# Reading a Binder Interface on a Kazal-like Domain, One Swap at a Time

A phenylalanine on a loop gives this target its most distinctive feature: a broad, greasy ring for a binder to press against. The target is a Kazal-like domain-containing protein from Neopterygii, a large group of ray-finned fishes. Many Kazal domains inhibit serine proteases.

Target sequence: MANKTVLLFLLVIFTVDAKDKSGLYRKPSCDEMSAVQACPLNFAPVCGTDGNTYANECALCFHSQTTKTDILIMKEDSC

The starting binder is a small protein of three helices.

Starting binder sequence: PSLAEAIQIVRDLHDGTSDVAEIQFFHATLGLLLQIQRNPPSRREMRRHIRRYRDFADKVIRHNPESEESRRLLRRVARLVVAVLAQ

A model of the two together, with the target as the first chain:
């Protein structure tokens, strides 16, 4: 009985560890980005999974598309 | 320098760096300058552009973690841009 509770706890931990951490980070809203639009001049920094601080989410999206890499948001602030 | 010359300077700087902070700053700067070139604003609109750009540049530069030399470069570019737009 105690082993079942420990197994459920370990299963939860293992499941989280086995999953890609990308599900824990926010996916940027890049659908509105187009080659026609420049990013706004607002400072609302985000920290990307690539380790870079972006001035705003639009800047992250532009860099992600330009480099063809998936970049998620680790926190809603500078790195 | 003229607006067209400033655009070319910032474009050359954008193309000449691999620093992500510099790339995004120069990209944002180019976006503003090209918008102004394409649709010249009124004096009141221009003052608003300058105020927003100064605030944006100050915040981006303050949060640039890489190096004092990079921050110094960005400050020089921001001063150039403001001077060009204020003419």
């Amino acid at each position: 009985m105690a082993n079942k509770t420990v197994l459920l706890f370990l299963l939860v931990i293992f499941t989280v560890d086995a999953k890609d951490k990308s599900g824990l980070y926010r996916k940027p809203s890049c659908d509105e980005m187009s080659a026609v639009q420049a990013c706004p001049l607002n400072f609302a920094p985000v920290c990307g999974t690539d380790g870079n601080t972006y001035a705003n989410e639009c800047a992250l999206c532009f860099h992600s598309q330009t480099t063809k890499t998936d970049i998620l948001i680790m926190k809603e602030d500078s790195c | 320098p003229s607006l067209a010359e400033a655009i070319q300077i910032v474009r050359d700087l954008h193309d000449g760096t691999s620093d992500v902070a510099e790339i995004q700053f120069f990209h944002a700067t180019l976006g503003l300058l090209l918008q102004i070139q394409r649709n010249p604003p009124s004096r009141r609109e221009m003052r608003r552009h300058i105020r927003r750009y100064r605030d944006f540049a100050d915040k981006v530069i303050r949060h640039n973690p890489e190096s004092e030399e990079s921050r110094r470069l960005l400050r020089r570019v921001a001063r150039l841009v403001v001077a060009v737009l204020a003419q």

The ring is the target's Phe43. The binder's helix 3 covers it with Lys59, Val60 and His63, while Tyr53 and Phe56 reach the target's Leu41. Helix 2 lies along the target's Asn52 to Ala55 strand and its helix residues Ala59, Phe62 and His63.

Nothing here was measured in a laboratory: the structures are computed, and each effect is called from a model's own judgement of the predicted interface. Each step changes the parent, meaning the best design so far, and is compared with it.

## 1. H27L and H63W

H27L and H63W together would impair recognition of the target. True? In the parent, the binder's His27, on helix 2, rests on the target's Phe62, and His63, on helix 3, rests on Phe43.

True: recognition is predicted to be badly impaired, and the parent stays. The model cannot settle on a pose, so no new contacts can be read. Tryptophan is much bulkier than histidine and may crowd Phe43, but the two swaps cannot be separated.

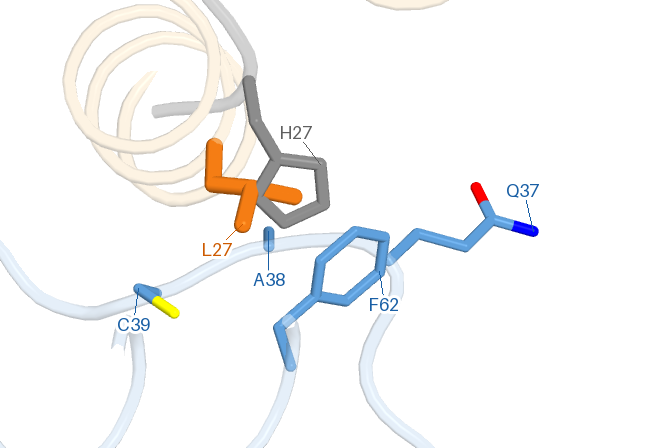
Close-up of H27L, with the old side chain in gray, the new one in orange and the target's Gln37, Ala38, Cys39 and Phe62 in blue. Dashes in these pictures mark polar contacts in a single prediction; the description keeps to bonds found in a majority of the models.

## 2. Y53W

Could Y53W give the binder a tighter hold on the target? Tyr53, on helix 3, packs against the target's Leu41.

No, a looser hold is predicted, by a plain margin, and Tyr53 is kept. Trp53 still touches Leu41, so the contacts don't explain the loss. The larger side chain may simply fit less well.

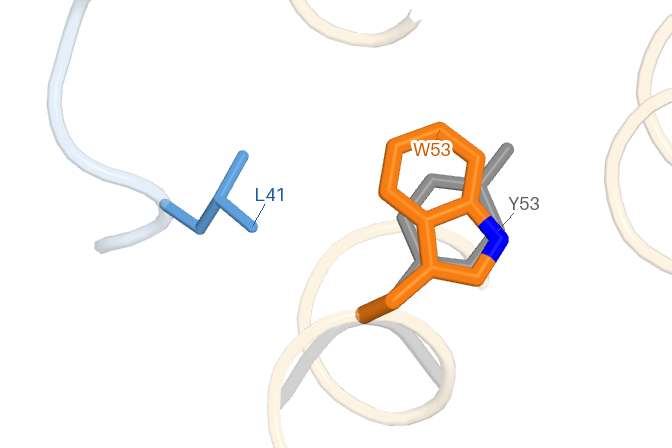
Close-up of Y53W beside the target's Leu41.

## 3. G31K

My supervisor asked me to check this one, so I would be grateful for your help: is the G31K version a better binder than the parent? Gly31, on helix 2, makes only marginal contact with the target's Ala38.

No, it is predicted to be a much poorer binder, and the parent is unchanged. The modelled complex is too uncertain to show where Lys31 goes. A long, charged side chain probably finds no room where glycine had none at all.

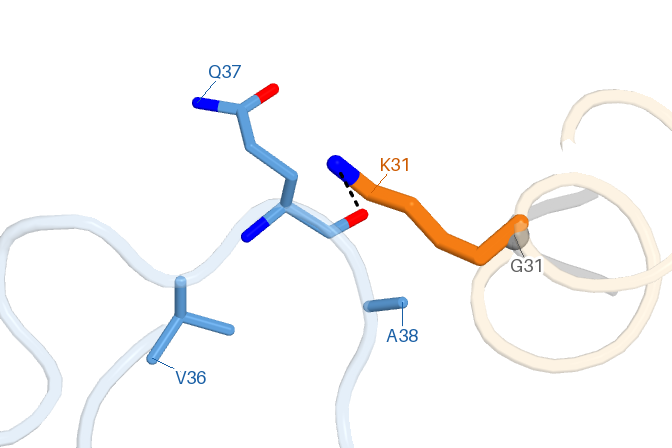
Close-up of G31K near the target's Val36, Gln37 and Ala38.

## 4. V20N and Q24S

Is the variant with V20N and Q24S going to bind the target worse? Both positions are on helix 2. Val20 packs on the target's Asn52, Tyr54 and His63. Gln24 lies against Tyr54 and Ala59, and its side chain hydrogen-bonds to the backbone of Thr53 and Ala55.

Yes, much worse, according to the prediction, so neither swap is kept. No reliable arrangement emerges. Serine is shorter than glutamine and probably cannot reach the same hydrogen bonds, though V20N may share the blame.

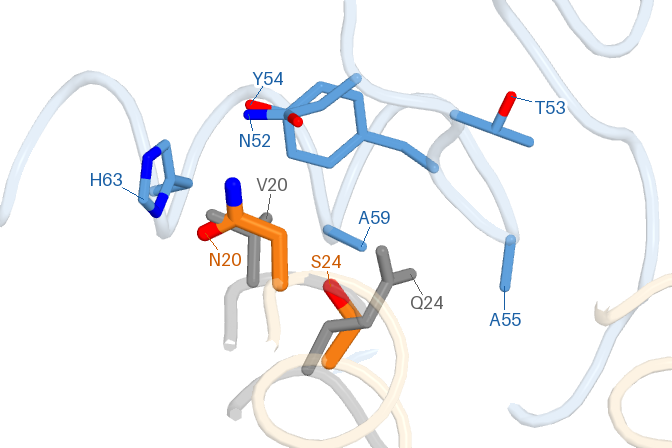
Close-up of V20N and Q24S with the target's Asn52, Thr53, Tyr54, Ala55, Ala59 and His63.

## 5. F56N and V60H

F56N and V60H would impair recognition of the target. True? On helix 3, Phe56 covers the target's Leu41, Asn42 and Ala55, and Val60 sits on Phe43.

True, and the predicted impairment is large; the parent stands. The model offers no trustworthy pose. Both newcomers are more polar than the residues they replace, which probably suits greasy Leu41 and Phe43 poorly. Which swap costs more is unknown.

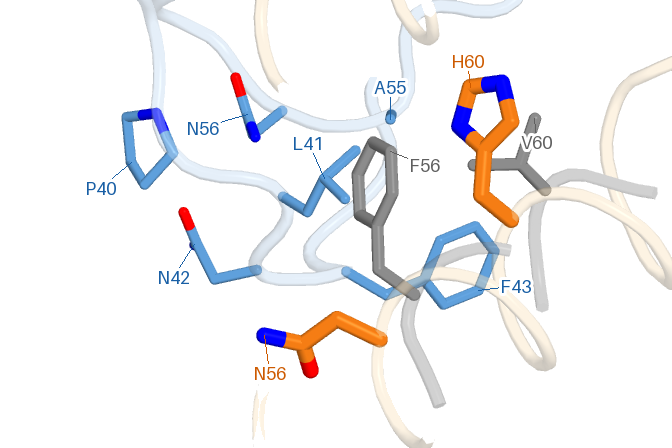
Close-up of F56N and V60H with the target's Pro40, Leu41, Asn42, Phe43, Ala55 and Asn56.

## 6. L32W and F56L

Could L32W and F56L give the binder a tighter hold on the target? Leu32, on helix 2, packs on the target's Leu41, which Phe56 also touches along with Asn42 and Ala55.

No, a far looser hold is predicted, and both original residues remain. The new contacts are left unresolved. F56L gives up an aromatic ring, a likely loss at such a central spot, but L32W changed alongside it.

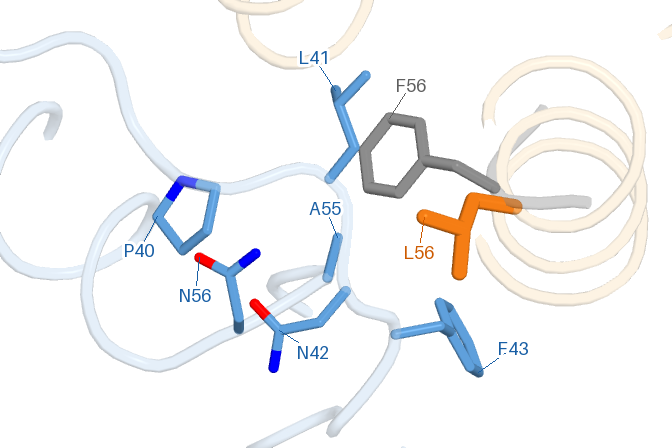
Close-up of F56L, the variant laid onto the earlier design's pose, with the target's Pro40, Leu41, Asn42, Phe43, Ala55 and Asn56.

## 7. L32V and V60A

Here is another check for my supervisor: do L32V and V60A make a better binder than the parent? Leu32 packs on the target's Leu41, and Val60 on its Phe43.

No, the pair is predicted to make a much poorer binder, and it is dropped. Again the placement is too doubtful to read. Both swaps trim a greasy side chain, which probably leaves less surface to cover Leu41 and Phe43.

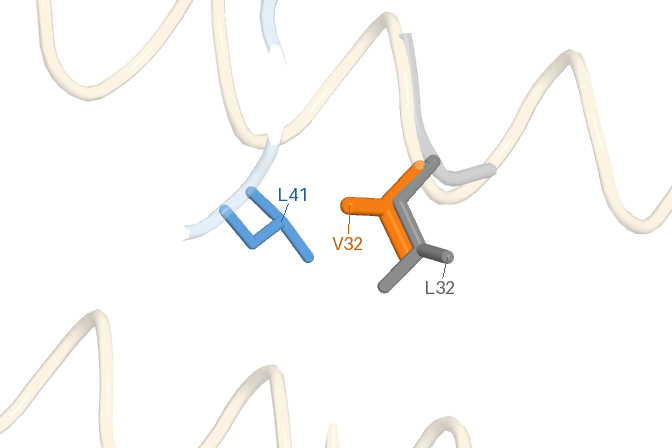
Close-up of L32V, the variant laid onto the earlier design's pose, with the target's Leu41.

## 8. L32W and H63N

Is the variant with L32W and H63N going to bind the target worse? Leu32 still packs on the target's Leu41, and His63 on its Phe43.

Yes, far worse by prediction, and the parent carries on. The model commits to no pose. Asparagine has no ring to lay against Phe43, which may matter. L32W has now appeared in two poor pairs, but never alone.

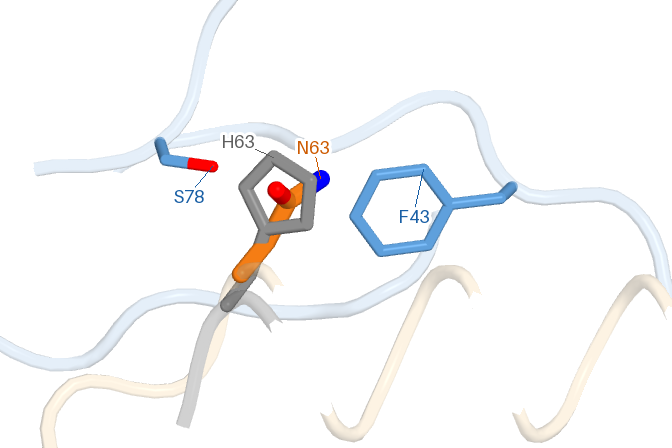
Close-up of H63N, the variant laid onto the earlier design's pose, with the target's Phe43 and Ser78.

## 9. K59F

K59F would impair recognition of the target. True? Lys59, on helix 3, lies against the target's Phe43.

True, with a large predicted impairment, and Lys59 stays. This swap was made alone, so the loss belongs to it. Without a dependable pose, the contacts cannot say why. Phenylalanine lacks lysine's positive charge, which may be useful at this edge.

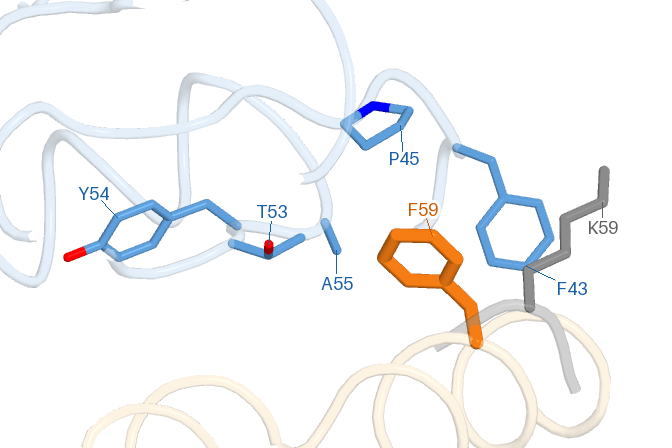
Close-up of K59F with the target's Phe43, Pro45, Thr53, Tyr54 and Ala55.

## 10. H14F and Q37E

Could H14F and Q37E give the binder a tighter hold on the target? Neither His14, on helix 1, nor Gln37, on helix 2, has a steady contact with the target.

Yes, a tighter hold is predicted, by a plain margin. Both swaps are carried forward into a new parent. Phe14 now packs on the target's Phe62, a plausible pairing of two greasy rings. Glu37 still touches nothing on the target, but its share of the gain remains untested.

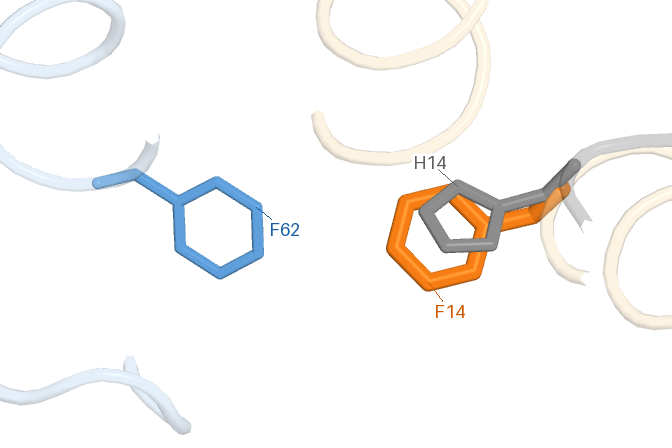
Close-up of H14F with the target's Phe62.

## 11. F56Y

My supervisor would like this checked too: is the F56Y version a better binder than the parent? Phe56 packs on the target's Leu41, Asn42 and Ala55.

Yes, it is predicted to be the better binder, again plainly so, and Tyr56 joins the parent. It touches the same three residues. The ring is kept and a hydroxyl added, which may suit a site where polar Asn42 sits beside greasy Leu41.

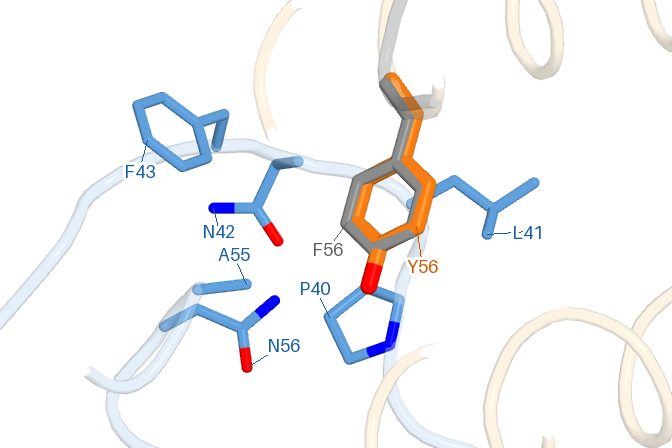
Close-up of F56Y with the target's Pro40, Leu41, Asn42, Phe43, Ala55 and Asn56.

## 12. Q24F and Y56F

Is the variant with Q24F and Y56F going to bind the target worse? Gln24 hydrogen-bonds to the backbone of the target's Thr53 and Ala55 and packs on Tyr54 and Ala59. Tyr56 covers Leu41, Asn42 and Ala55.

Yes, much worse, the model predicts, so both stay as they were. No pose is certain enough to interpret. Y56F alone would merely restore the previous parent, which trailed by less, so Q24F probably does much of the harm. Phenylalanine cannot make glutamine's side-chain hydrogen bonds.

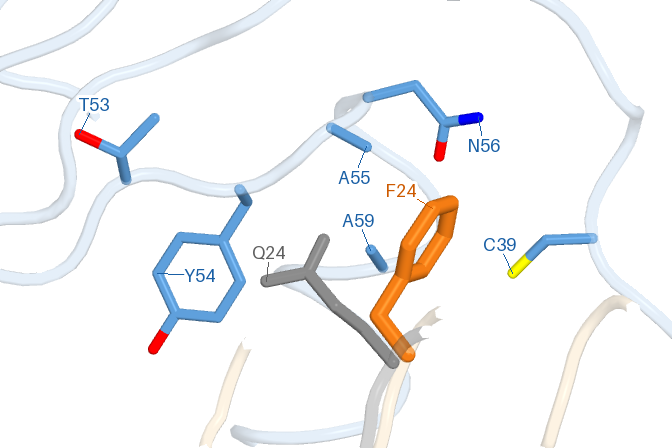
Close-up of Q24F with the target's Cys39, Thr53, Tyr54, Ala55, Asn56 and Ala59.

## 13. I23F and H63Y

I23F and H63Y would impair recognition of the target. True? Ile23, on helix 2, only grazes the target's Phe62, while His63 packs on Phe43.

True: a plain impairment is predicted, and the parent holds. Yet Phe23 gains contacts with the target's Phe62, His63 and Thr66, and Tyr63 still packs on Phe43. Elsewhere, Tyr56 loses its contact with Asn42. That may be part of the cost, but the contacts do not fully explain it.

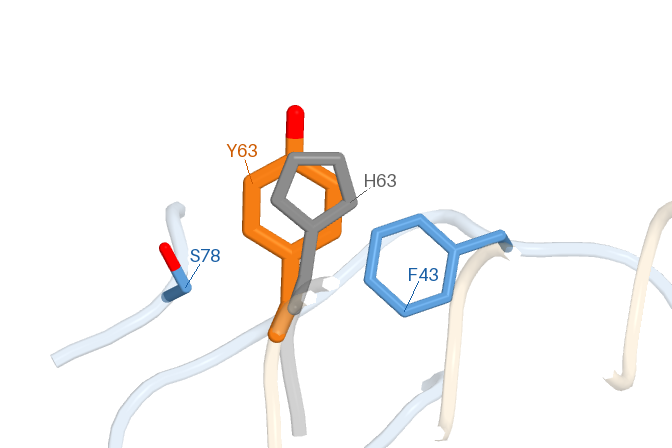
Close-up of H63Y with the target's Phe43 and Ser78.

## 14. Q24N and L32K

Could Q24N and L32K give the binder a tighter hold on the target? Gln24 has its backbone hydrogen bonds to the target's Thr53 and Ala55 and its packing on Tyr54 and Ala59; Leu32 packs on Leu41.

No, a far looser hold is predicted, and neither swap is kept. All the packing survives, but the hydrogen bonds vanish. Asparagine is shorter than glutamine and probably falls short of them. L32K, which sets a charge against Leu41, may add to the loss.

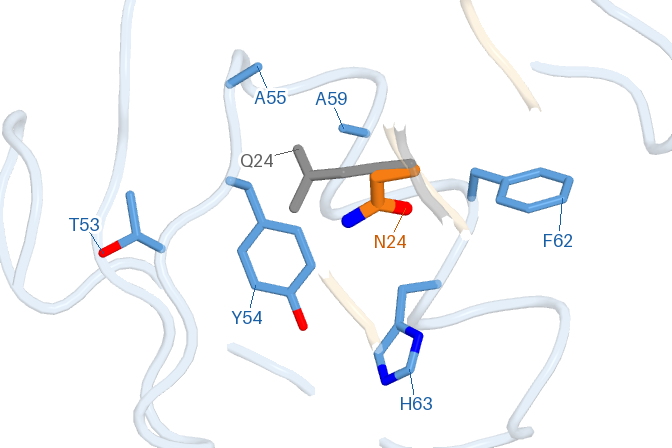
Close-up of Q24N with the target's Thr53, Tyr54, Ala55, Ala59, Phe62 and His63.

## 15. V60F

One more for my supervisor: is the V60F version a better binder than the parent? Val60 packs on the target's Phe43.

No, it is predicted to be a plainly poorer binder, and Val60 stays. The whole pose shifts, and Phe60 ends up without a steady contact on the target. Its extra bulk may not fit the old arrangement.

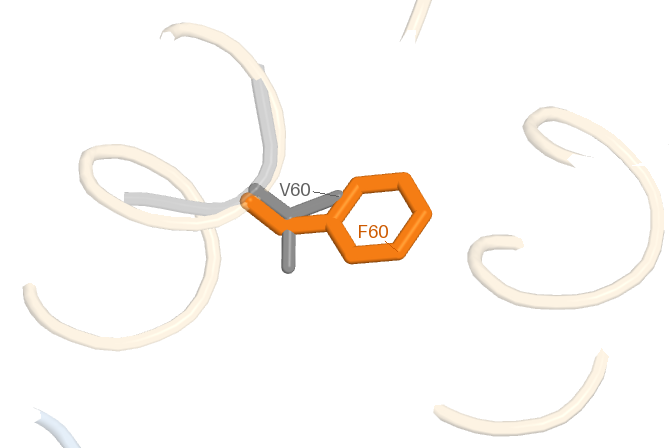
Close-up of V60F, the old binder laid onto the new pose, where no target residue is close enough to be drawn.

## 16. Y53S and V60Q

Is the variant with Y53S and V60Q going to bind the target worse? Tyr53 packs on the target's Leu41, and Val60 on its Phe43.

Yes, far worse in the prediction, and the parent is retained. The pose is too unsure to give contacts. Small, polar serine probably covers Leu41 poorly, though V60Q could account for some or all of the loss.

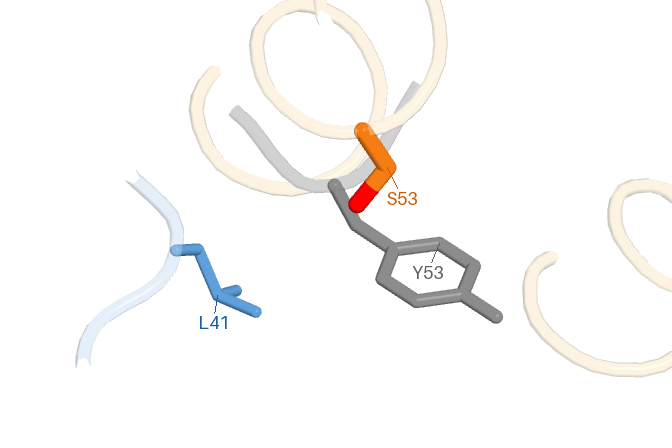
Close-up of Y53S, the variant laid onto the earlier design's pose, with the target's Leu41.

## 17. V60F and N64M

V60F and N64M together would impair recognition of the target. True? Val60 packs on the target's Phe43, and Asn64, one helical turn further along helix 3, on Thr53.

Not true: recognition is predicted to improve plainly, and both swaps are carried forward. Phe60 now packs on Phe43 and Ala55, and Met64 on Phe43, Thr53, Tyr54 and Ala55. Tyr56 gains Phe43, while Val20 loses Tyr54. Since V60F alone fared worse, N64M makes the difference beside Phe60, probably by adding greasy surface. N64M alone is untested.

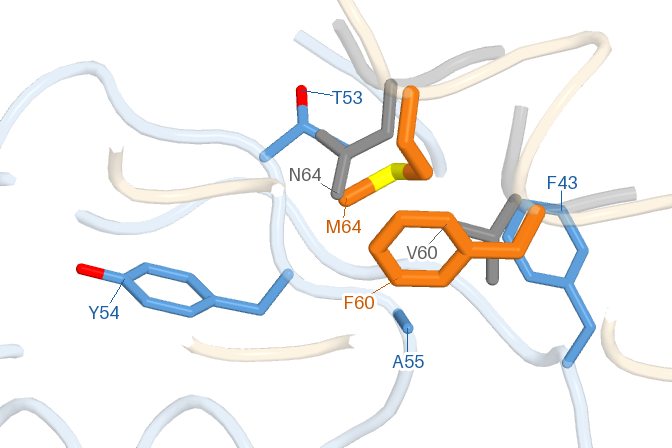
Close-up of V60F and N64M with the target's Phe43, Thr53, Tyr54 and Ala55.

## The overall best

The best design is the last parent, carrying H14F, Q37E, F56Y, V60F and N64M. It is predicted to be far better than the start, with a confidently modelled interface.

Final binder sequence: PSLAEAIQIVRDLFDGTSDVAEIQFFHATLGLLLQIERNPPSRREMRRHIRRYRDYADKFIRHMPESEESRRLLRRVARLVVAVLAQ

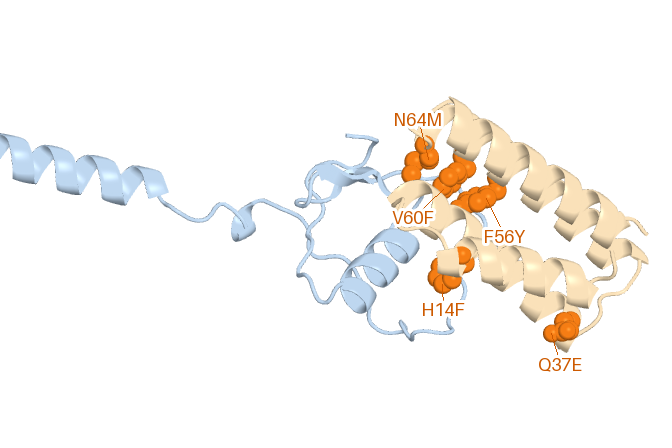
The whole final complex, with the target in pale blue, the binder in pale orange and the side chains that differ from the start as orange spheres.

## What this target wants from a binder

The predictions favor a greasy, partly aromatic helix 3 around the target's Phe43 and Leu41. Position 56 wants an aromatic ring, with tyrosine preferred to phenylalanine. Position 60 favors phenylalanine only with methionine at 64; otherwise valine is the safer choice. Lysine suits 59, and tyrosine suits 53 better than tryptophan. Histidine remains the choice at 63, though its replacements were only tried in pairs.

On helix 2, position 24 favors glutamine, long enough to hydrogen-bond to the target's backbone at Thr53 and Ala55. Serine, asparagine and phenylalanine all came in poor pairs. Leucine at 32 is favored against Leu41, with the same caveat, as are valine at 20 and histidine at 27. Glycine at 31 should not give way to lysine. On helix 1, phenylalanine at 14 offers a promising contact with the target's Phe62, though its gain came together with Q37E.

What to avoid, on these predictions, is polar or trimmed side chains facing Leu41 and Phe43, and added bulk without a neighbor to support it. More contacts do not guarantee a better prediction, as I23F with H63Y shows.